Q: The target is VapC, a bacterial ribonuclease, with this sequence: MYLLDTNILSELRRPKPHGAVLAWLEGVADTDLYLSAVTVGEIQAGIEITRRQDAAKAAEIEAWLDAVVETRHVLPMDGRVFREWARLMHGKPDTLIEDAMIAATARVHGLTVVTRNIRDFQSFGVPLLDPFKTE

The starting design is a 65-residue minibinder: QMPKERLRELLKALAREYAALRGEELSDEEAYRKARGMTFMVFLYGEEEALEMFGEAIRELRRRQ

The predicted pose of the binder on its target:
């Protein structure tokens, strides 16, 4: 069972997603795919910045995000997850705040984090998968 | 995709370069805040596309100099 990092969801939004990511996704049941509320928030923040420059583009991306949220399992940030986040964040730089939230969600729910940014997650002790790799 | 610490430093440098072309000098806190906003564009569009967007904004501003 898999928790998708934001960069994987962004890749899937592209008109022509990377073939290795699509091939991996075809082998995974939809019921095994999870998103974090953190990922939804990170995408929404980008939508708001886009809206200041191009409202029509922001509305298009927002409609896409609405559909994703309606059709996918989005895991909340609750007290169990935030306690685990605090444990993981101890002694870490603030550039990892959101990654630690994703890692904490994965640890609480027994999920594998799917990400291109293996290095950013290595210190959190969660199972990792990079779908851009051929192996 | 580069480690987030390296990405943040790159985005701070791009923010300062853009500001300098407009005649502004950013404090460390201002550069940090702009880099945080730029990071959300990287999340939404991906690293390659977002960096190209930032680079084009800088190139356009230079053409006006």
């Amino acid at each position: 069972m898999y928790l998708l990092d934001t960069n994987i969801l962004s890749e899937l939004r592209r008109p022509k997603p990377h073939g290795a990511v699509l091939a991996w996704l075809e082998g995974v049941a939809d019921t095994d795919l999870y998103l974090s509320a953190v990922t939804v928030g990170e995408i929404q923040a980008g939508i708001e910045i886009t809206r200041r420059q191009d409202a029509a583009k922001a509305a298009e991306i927002e409609a896409w995000l609405d559909a994703v949220v309606e059709t996918r399992h989005v895991l909340p940030m609750d007290g169990r997850v935030f306690r685990e986040w605090a444990r993981l964040m101890h002694g870490k730089p603030d550039t990892l705040i959101e990654d630690a939230m994703i890692a904490a969600t994965a640890r609480v729910h027994g999920l594998t984090v799917v990400t291109r940014n293996i290095r950013d997650f290595q210190s959190f002790g969660v199972p990792l998968l990079d779908p851009f790799k051929t192996e | 995709q580069m480690p987030k610490e390296r990405l943040r430093e790159l985005l701070k440098a791009l923010a300062r370069e853009y500001a300098a072309l407009r005649g502004e000098e950013l404090s460390d806190e201002e550069a940090y805040r702009k880099a945080r906003g730029m990071t959300f564009m990287v999340f939404l569009y991906g690293e390659e596309e977002a960096l190209e967007m930032f680079g084009e904004a800088i190139r356009e501003l230079r053409r006006r100099q």

Where on the target does it sit?

A: The site is mostly helical. The binder's second helix lies against target residues from Glu42 to Ile61 and reaches Ser10. Its N-terminal end and first helix meet a more polar area around the target's Asp94, Thr95, Asp99 and Arg116 to Asp120. All structures and binding outcomes here are computed, not measured.

Q: The first step is G37D, in helix 2, where the glycine grazes target Ile49. How does it compare with the start?

A: It is predicted to bind better, and is carried forward. Asp37 rests against Ile49, so the gain may come from added contact where glycine has no side chain to offer.

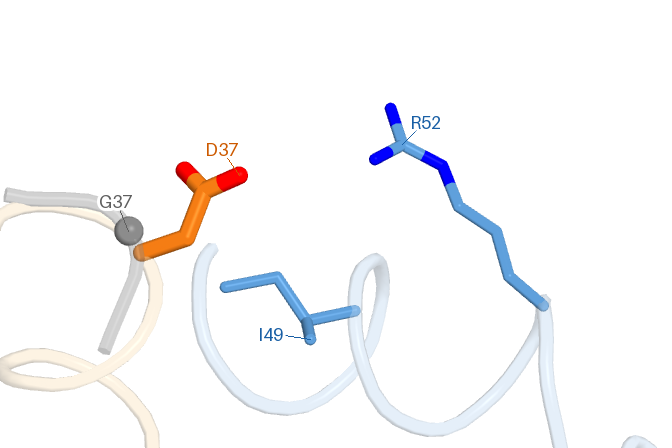
G37D near target Ile49 and Arg52, with the old residue in gray, the new side chain in orange and target residues in blue. These views use one predicted model apiece and draw its polar contacts as dashes; the text counts only contacts that most of the models share.

Q: Binder Tyr45, in helix 2, hydrogen-bonds to target Thr50, has a backbone hydrogen bond with Arg14, and lies against Lys57 and Ile61. Does Y45W affect binding?

A: It seems to: predicted binding is far weaker than for the best design so far, so Tyr45 stays. No reliable pose emerges, but tryptophan is bulkier and lacks the hydroxyl, and either difference could spoil the fit.

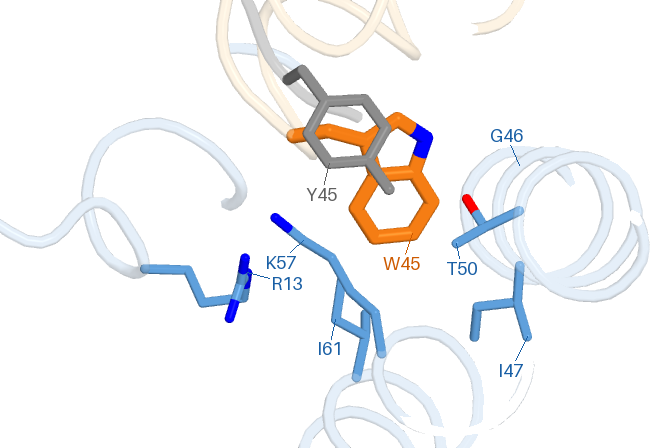
Y45W among target residues including Thr50, Lys57 and Ile61.

Q: Imagine P3R and E5F together. Pro3, in the binder's opening loop, skims target Arg119 and Asp120, while Glu5, in helix 1, contacts target Pro93 and Thr95. How would affinity compare?

A: Predicted affinity is lower, and the pair is dropped. The binder's placement is uncertain, and neither mutation can be singled out.

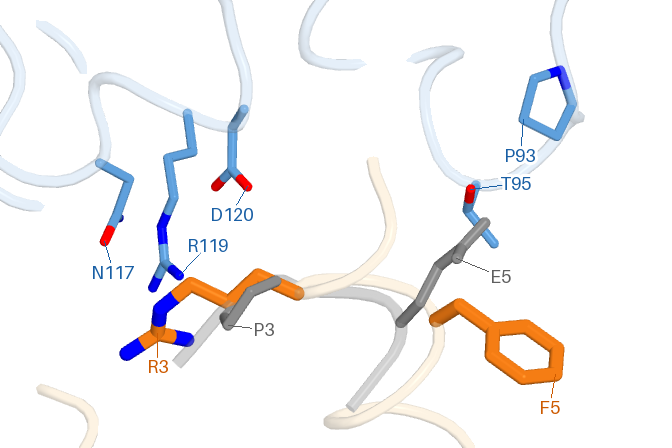
P3R and E5F with target Pro93, Thr95, Arg119 and Asp120.

Q: Glu49, in binder helix 3, forms a salt bridge with target Arg14. Should I prioritize E49Y?

A: No, predicted binding falls steeply. There is no dependable pose, though losing the negative charge opposite the arginine is a plausible cause.

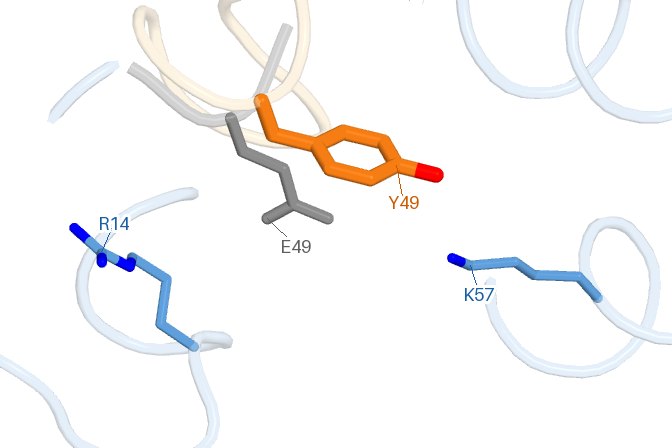
E49Y beside target Arg14 and Lys57.

Q: Binder Gln1 lies against target Arg116 and Asn117, and binder Tyr45 against Thr50, Lys57 and Ile61. Following Q1I and Y45E, how does the design compare?

A: It is predicted to bind much worse, so neither is kept. The complex is unresolved. Glutamate probably cannot replace the ring's packing, but Q1I may contribute too.

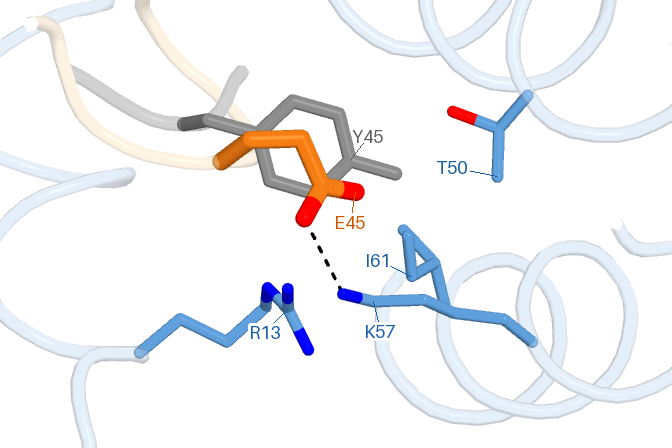
Y45E with target Arg13, Thr50, Lys57 and Ile61.

Q: Does F40V with E49K make a difference? Phe40, in binder helix 2, covers target Glu42, Ala45 and Ile49, and binder Glu49 pairs with target Arg14.

A: Apparently so: modelled binding weakens greatly, and both are discarded. No clear pose results. Valine covers less surface and lysine could repel Arg14, but the two effects cannot be separated.

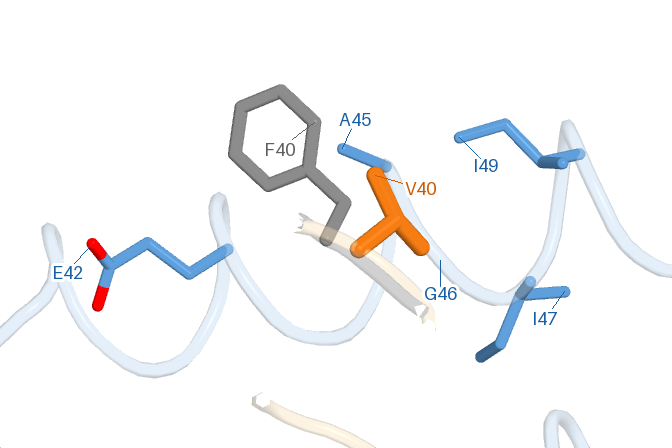
F40V, laid onto the earlier design's pose, near target Glu42, Ala45 and Ile49.

Q: Suppose the only mutation is Y45Q, replacing the tyrosine that touches target Thr50, Lys57 and Ile61. What happens to affinity?

A: It is expected to be far lower, so tyrosine remains. The pose is uncertain, but since glutamine can also hydrogen-bond, polarity alone seems insufficient here.

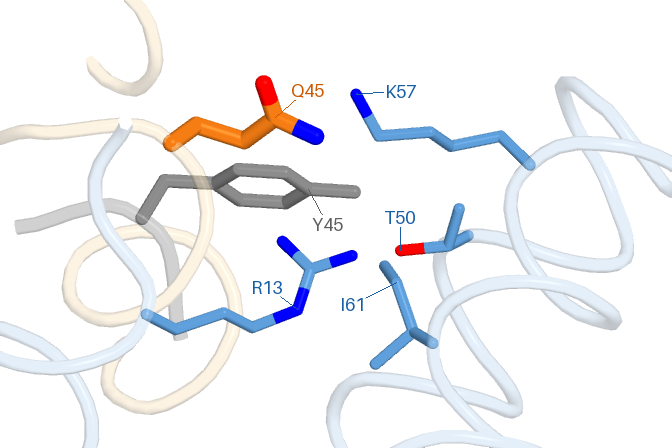
Y45Q with target Arg13, Thr50, Lys57 and Ile61.

Q: Phe43, in binder helix 2, presses on target Thr6 and Glu42 and has a backbone hydrogen bond to Ser10. Is F43A worth prioritizing?

A: Yes, predicted binding rises greatly, making G37D plus F43A the best design so far. Ala43 keeps the backbone bond and gives up the ring's contacts. Binder Leu44 gains contact with target Ile47, while binder Lys4 gains a salt bridge to target Asp120 and loses its packing against Asp99. Removing the ring may let the helix settle more snugly.

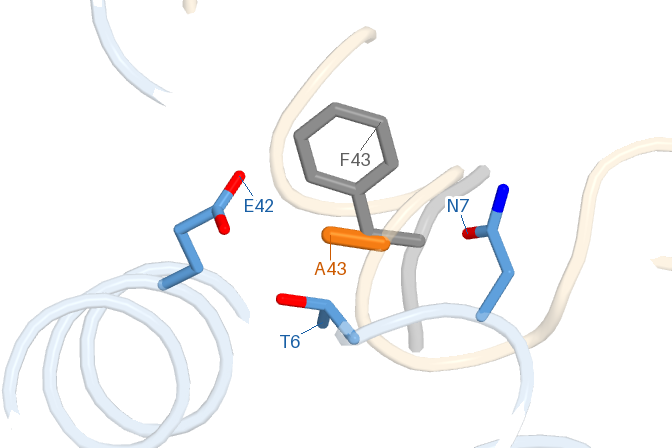
F43A beside target Thr6, Asn7 and Glu42.

Q: Binder Gly46, in the loop after helix 2, just brushes target Ser10. How does G46T compare with that new best?

A: It is predicted to bind far worse, so glycine stays. No trustworthy pose explains why, though the turn may need backbone angles that glycine adopts easily and threonine does not.

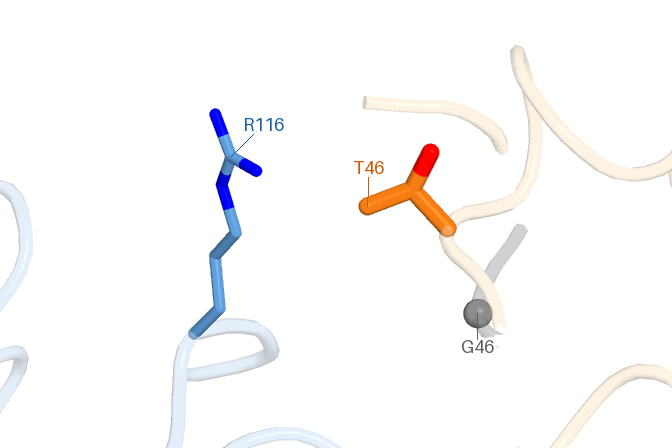
G46T with target Arg116.

Q: Leu44, in binder helix 2, nestles among target Ile43, Gly46, Ile47 and Ile61, with a backbone hydrogen bond to Ser10. Does L44H affect binding?

A: It seems to: computed binding weakens sharply, and the mutation is dropped. The binder cannot be placed with confidence. A polar ring probably suits this greasy pocket poorly.

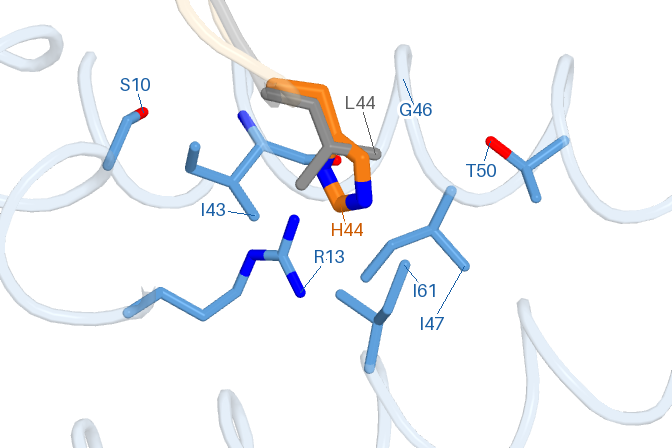
L44H, laid onto the earlier design's pose, near target Ile43, Gly46, Ile47 and Ile61.

Q: Imagine L44E instead, replacing the same leucine among those target isoleucines. How would affinity compare?

A: Predicted affinity is much lower, so leucine is retained. Again no pose is convincing, and burying a charge among hydrocarbon side chains is likely to be costly.

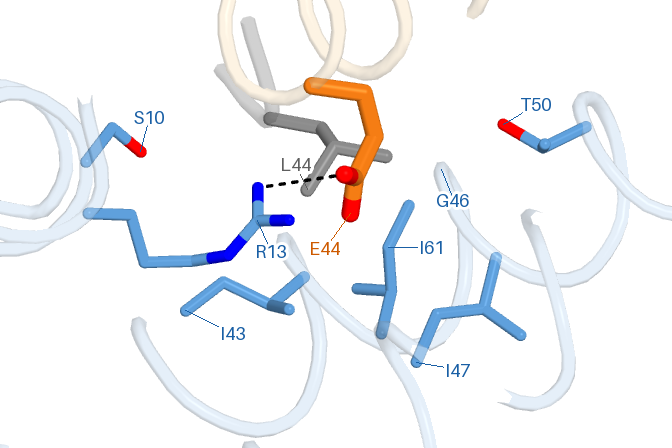
L44E near target Ile43, Gly46, Ile47 and Ile61.

Q: Should I prioritize P3S with R8I? Binder Pro3 grazes target Asp120, and Arg8, in helix 1, forms a salt bridge with target Asp94 and leans on Thr95.

A: Yes, predicted binding rises, and both join the best design so far. Ser3 only skims target Arg119 and Asp120, and Ile8 keeps the Thr95 contact without the bridge. Binder Arg36 gains a salt bridge to target Glu98, and binder Met41 reaches target Gly46. Meanwhile, binder Lys4 loses its packing and bridge with Asp120, and binder Glu5 leaves target Pro93. The gain may reflect a shift across the interface, and neither mutation can take sole credit.

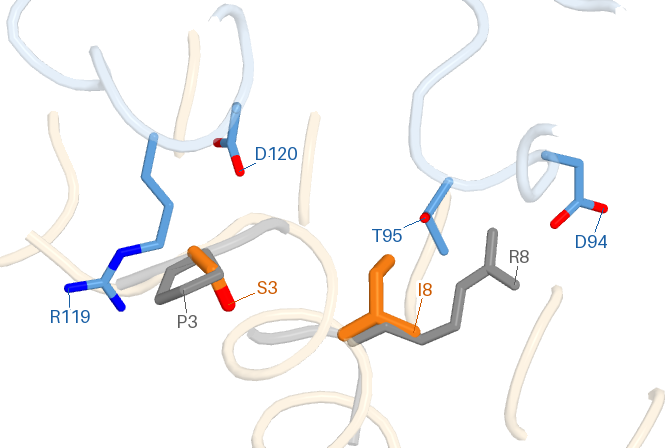
R8I and P3S with target Asp94, Thr95, Arg119 and Asp120.

Q: Binder Ser3 now sits lightly by target Arg119 and Asp120, and binder Phe40 rests on target Glu42 and Ala45. How does the design compare after S3P and F40I?

A: It is predicted to bind much worse, and neither is kept. Pro3 contacts Arg119, while Ile40 touches target Ala45 and Ile49 but not Glu42. Binder Met41 loses target Gly46, and binder Leu44 loses target Ile43 and Ile47. The ring may help seat helix 2, although this step does not isolate it.

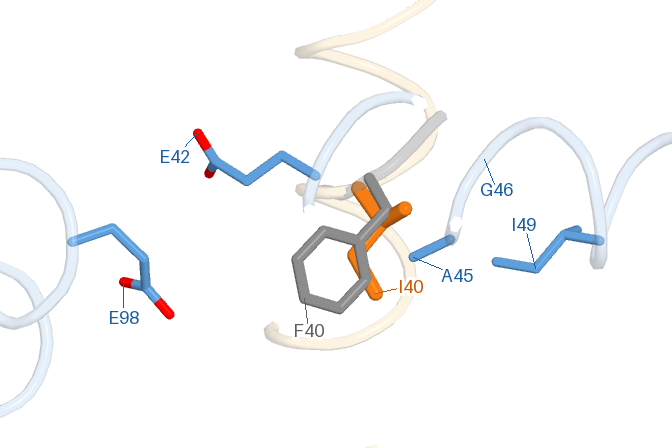
F40I near target Glu42, Ala45 and Ile49.

Q: Lys4, in binder helix 1, has a salt bridge to target Asp99, contact with Thr95 and a backbone hydrogen bond to Asp120. Does K4E matter?

A: It appears to: predicted binding weakens greatly, so lysine stays. No reliable pose is found, but a glutamate would probably be repelled by both aspartates.

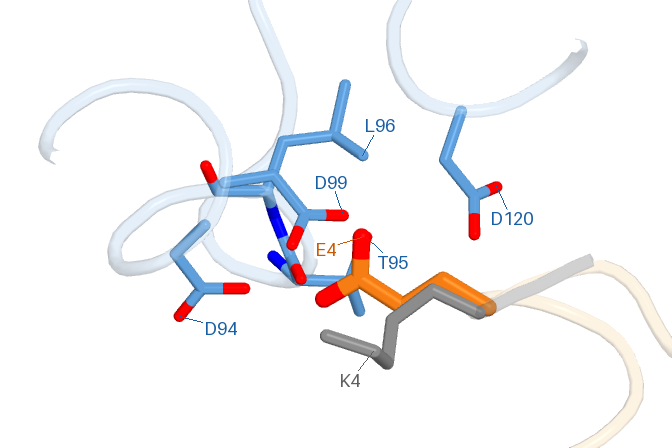
K4E, laid onto the earlier design's pose, near target Thr95, Asp99 and Asp120.

Q: Binder Tyr45 still hydrogen-bonds to target Thr50 and lies against Lys57 and Ile61. What affinity would a Y45V version have?

A: Far lower, by prediction, and it is set aside. Its placement is uncertain. Valine is hydrophobic, but it has no hydroxyl and is probably too short to span these residues.

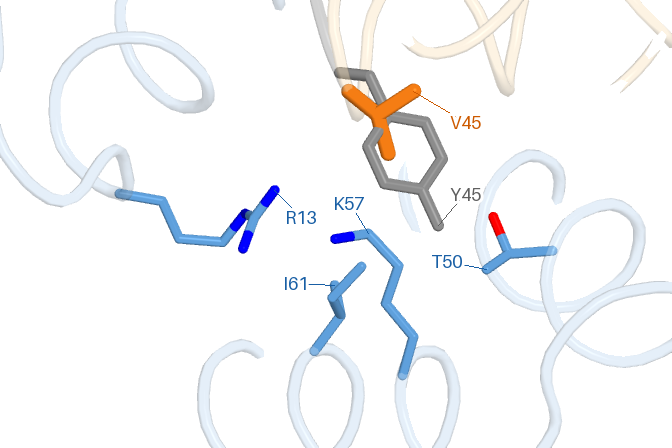
Y45V with target Arg13, Thr50, Lys57 and Ile61.

Q: Binder Leu44 fills the space between target Ile43, Gly46, Ile47 and Ile61. Should L44W be a priority?

A: No, predicted binding falls a long way. Trp44 touches target Ser10, Arg13, Ile43, Ile61 and Trp64, with a backbone hydrogen bond to Ser10. Binder Phe40 and Ala43 gain target Ile49 and Thr6, respectively. However, binder Tyr45 loses its Thr50 bond and Ile61 contact, so the large ring seems to win its contacts at its neighbor's expense.

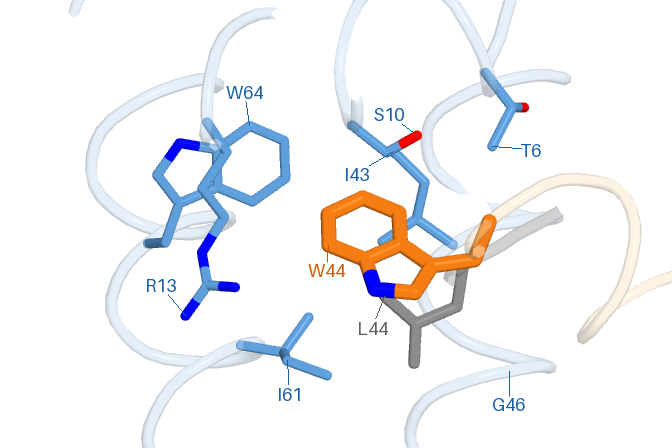
L44W near target Ser10, Arg13, Ile43, Ile61 and Trp64.

Q: Met2, in the binder's opening loop, makes only glancing contact with target Asn117 and Asp120. How does M2D compare?

A: It is predicted to bind worse, so methionine stays. Asp2 brushes target Arg119 and Asp120, binder Ser3 gains a hydrogen bond to Asp120, and binder Gln1 loses target Arg116. Extra negative charge near Asp120 might hurt, but the contacts give no clear explanation.

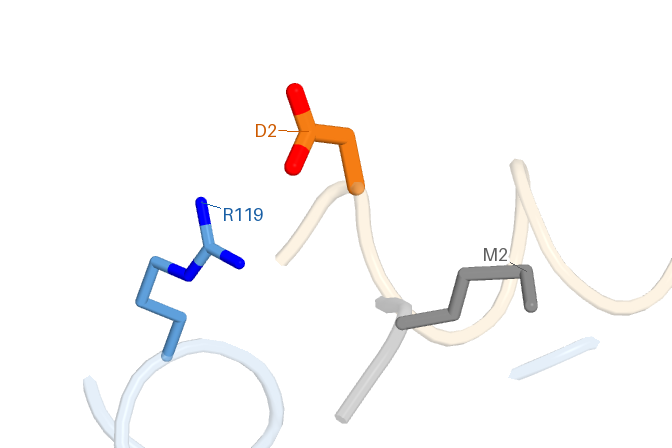
M2D near target Arg119, with the old binder laid onto the new pose.

Q: Does L44V affect binding? It shortens the leucine that touches target Ile43, Gly46, Ile47 and Ile61.

A: It seems to: modelled binding weakens, and leucine is kept. Val44 adds a backbone hydrogen bond to target Arg13 and stays in the pocket, but no longer reaches Ile47. Binder Met41 loses target Gly46, and binder Ala43 loses its bond to target Ser10. Valine probably has suitable chemistry but too little reach.

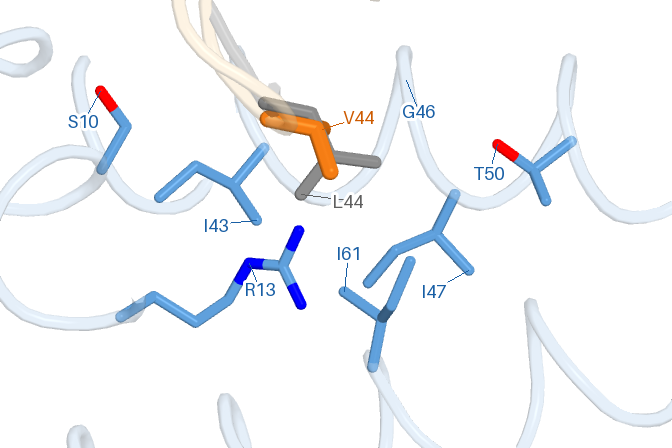
L44V near target Arg13, Ile43, Gly46, Ile47 and Ile61.

Q: Which design is best overall?

A: The one carrying P3S, R8I, G37D and F43A. It is predicted to bind far better than the start, with a confidently modelled interface.

Its sequence is: QMSKERLIELLKALAREYAALRGEELSDEEAYRKARDMTFMVALYGEEEALEMFGEAIRELRRRQ

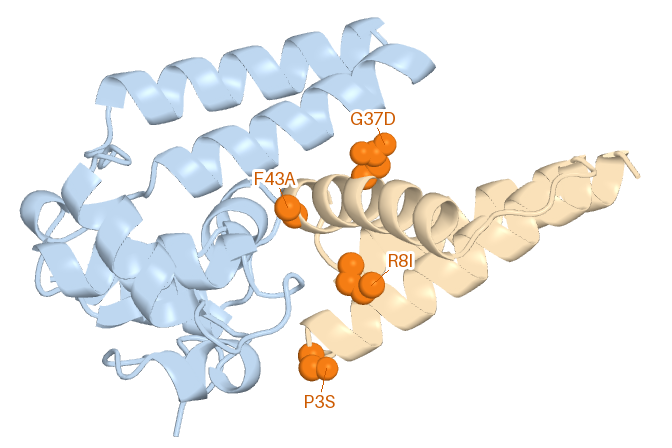
The whole final complex, with the target in pale blue, the binder in pale orange and side chains that differ from the start as orange spheres.

Q: What does this target want from a binder?

A: The predictions favor an interface centered on binder helix 2. Leu44 supplies a medium-sized hydrophobic side chain for the target's isoleucine pocket, and Tyr45 offers a ring for target Lys57 and Ile61 and a hydrogen bond to Thr50. Around them, the binder does best with a small alanine at 43, aspartate at 37, glycine at 46 and probably phenylalanine at 40, which changes only in paired mutations.

They also favor complementary charges: binder Lys4 by target Asp99, and binder Glu49, which pairs with target Arg14 in earlier designs. Binder Tyr32 and Arg36 add polar links to target Asp94 and Glu98, while binder Ser3 and Ile8 are supported only as a pair. The predictions argue against acidic residues at binder positions 2 and 4, against replacing Tyr45, and against polar, oversized or shortened side chains at 44.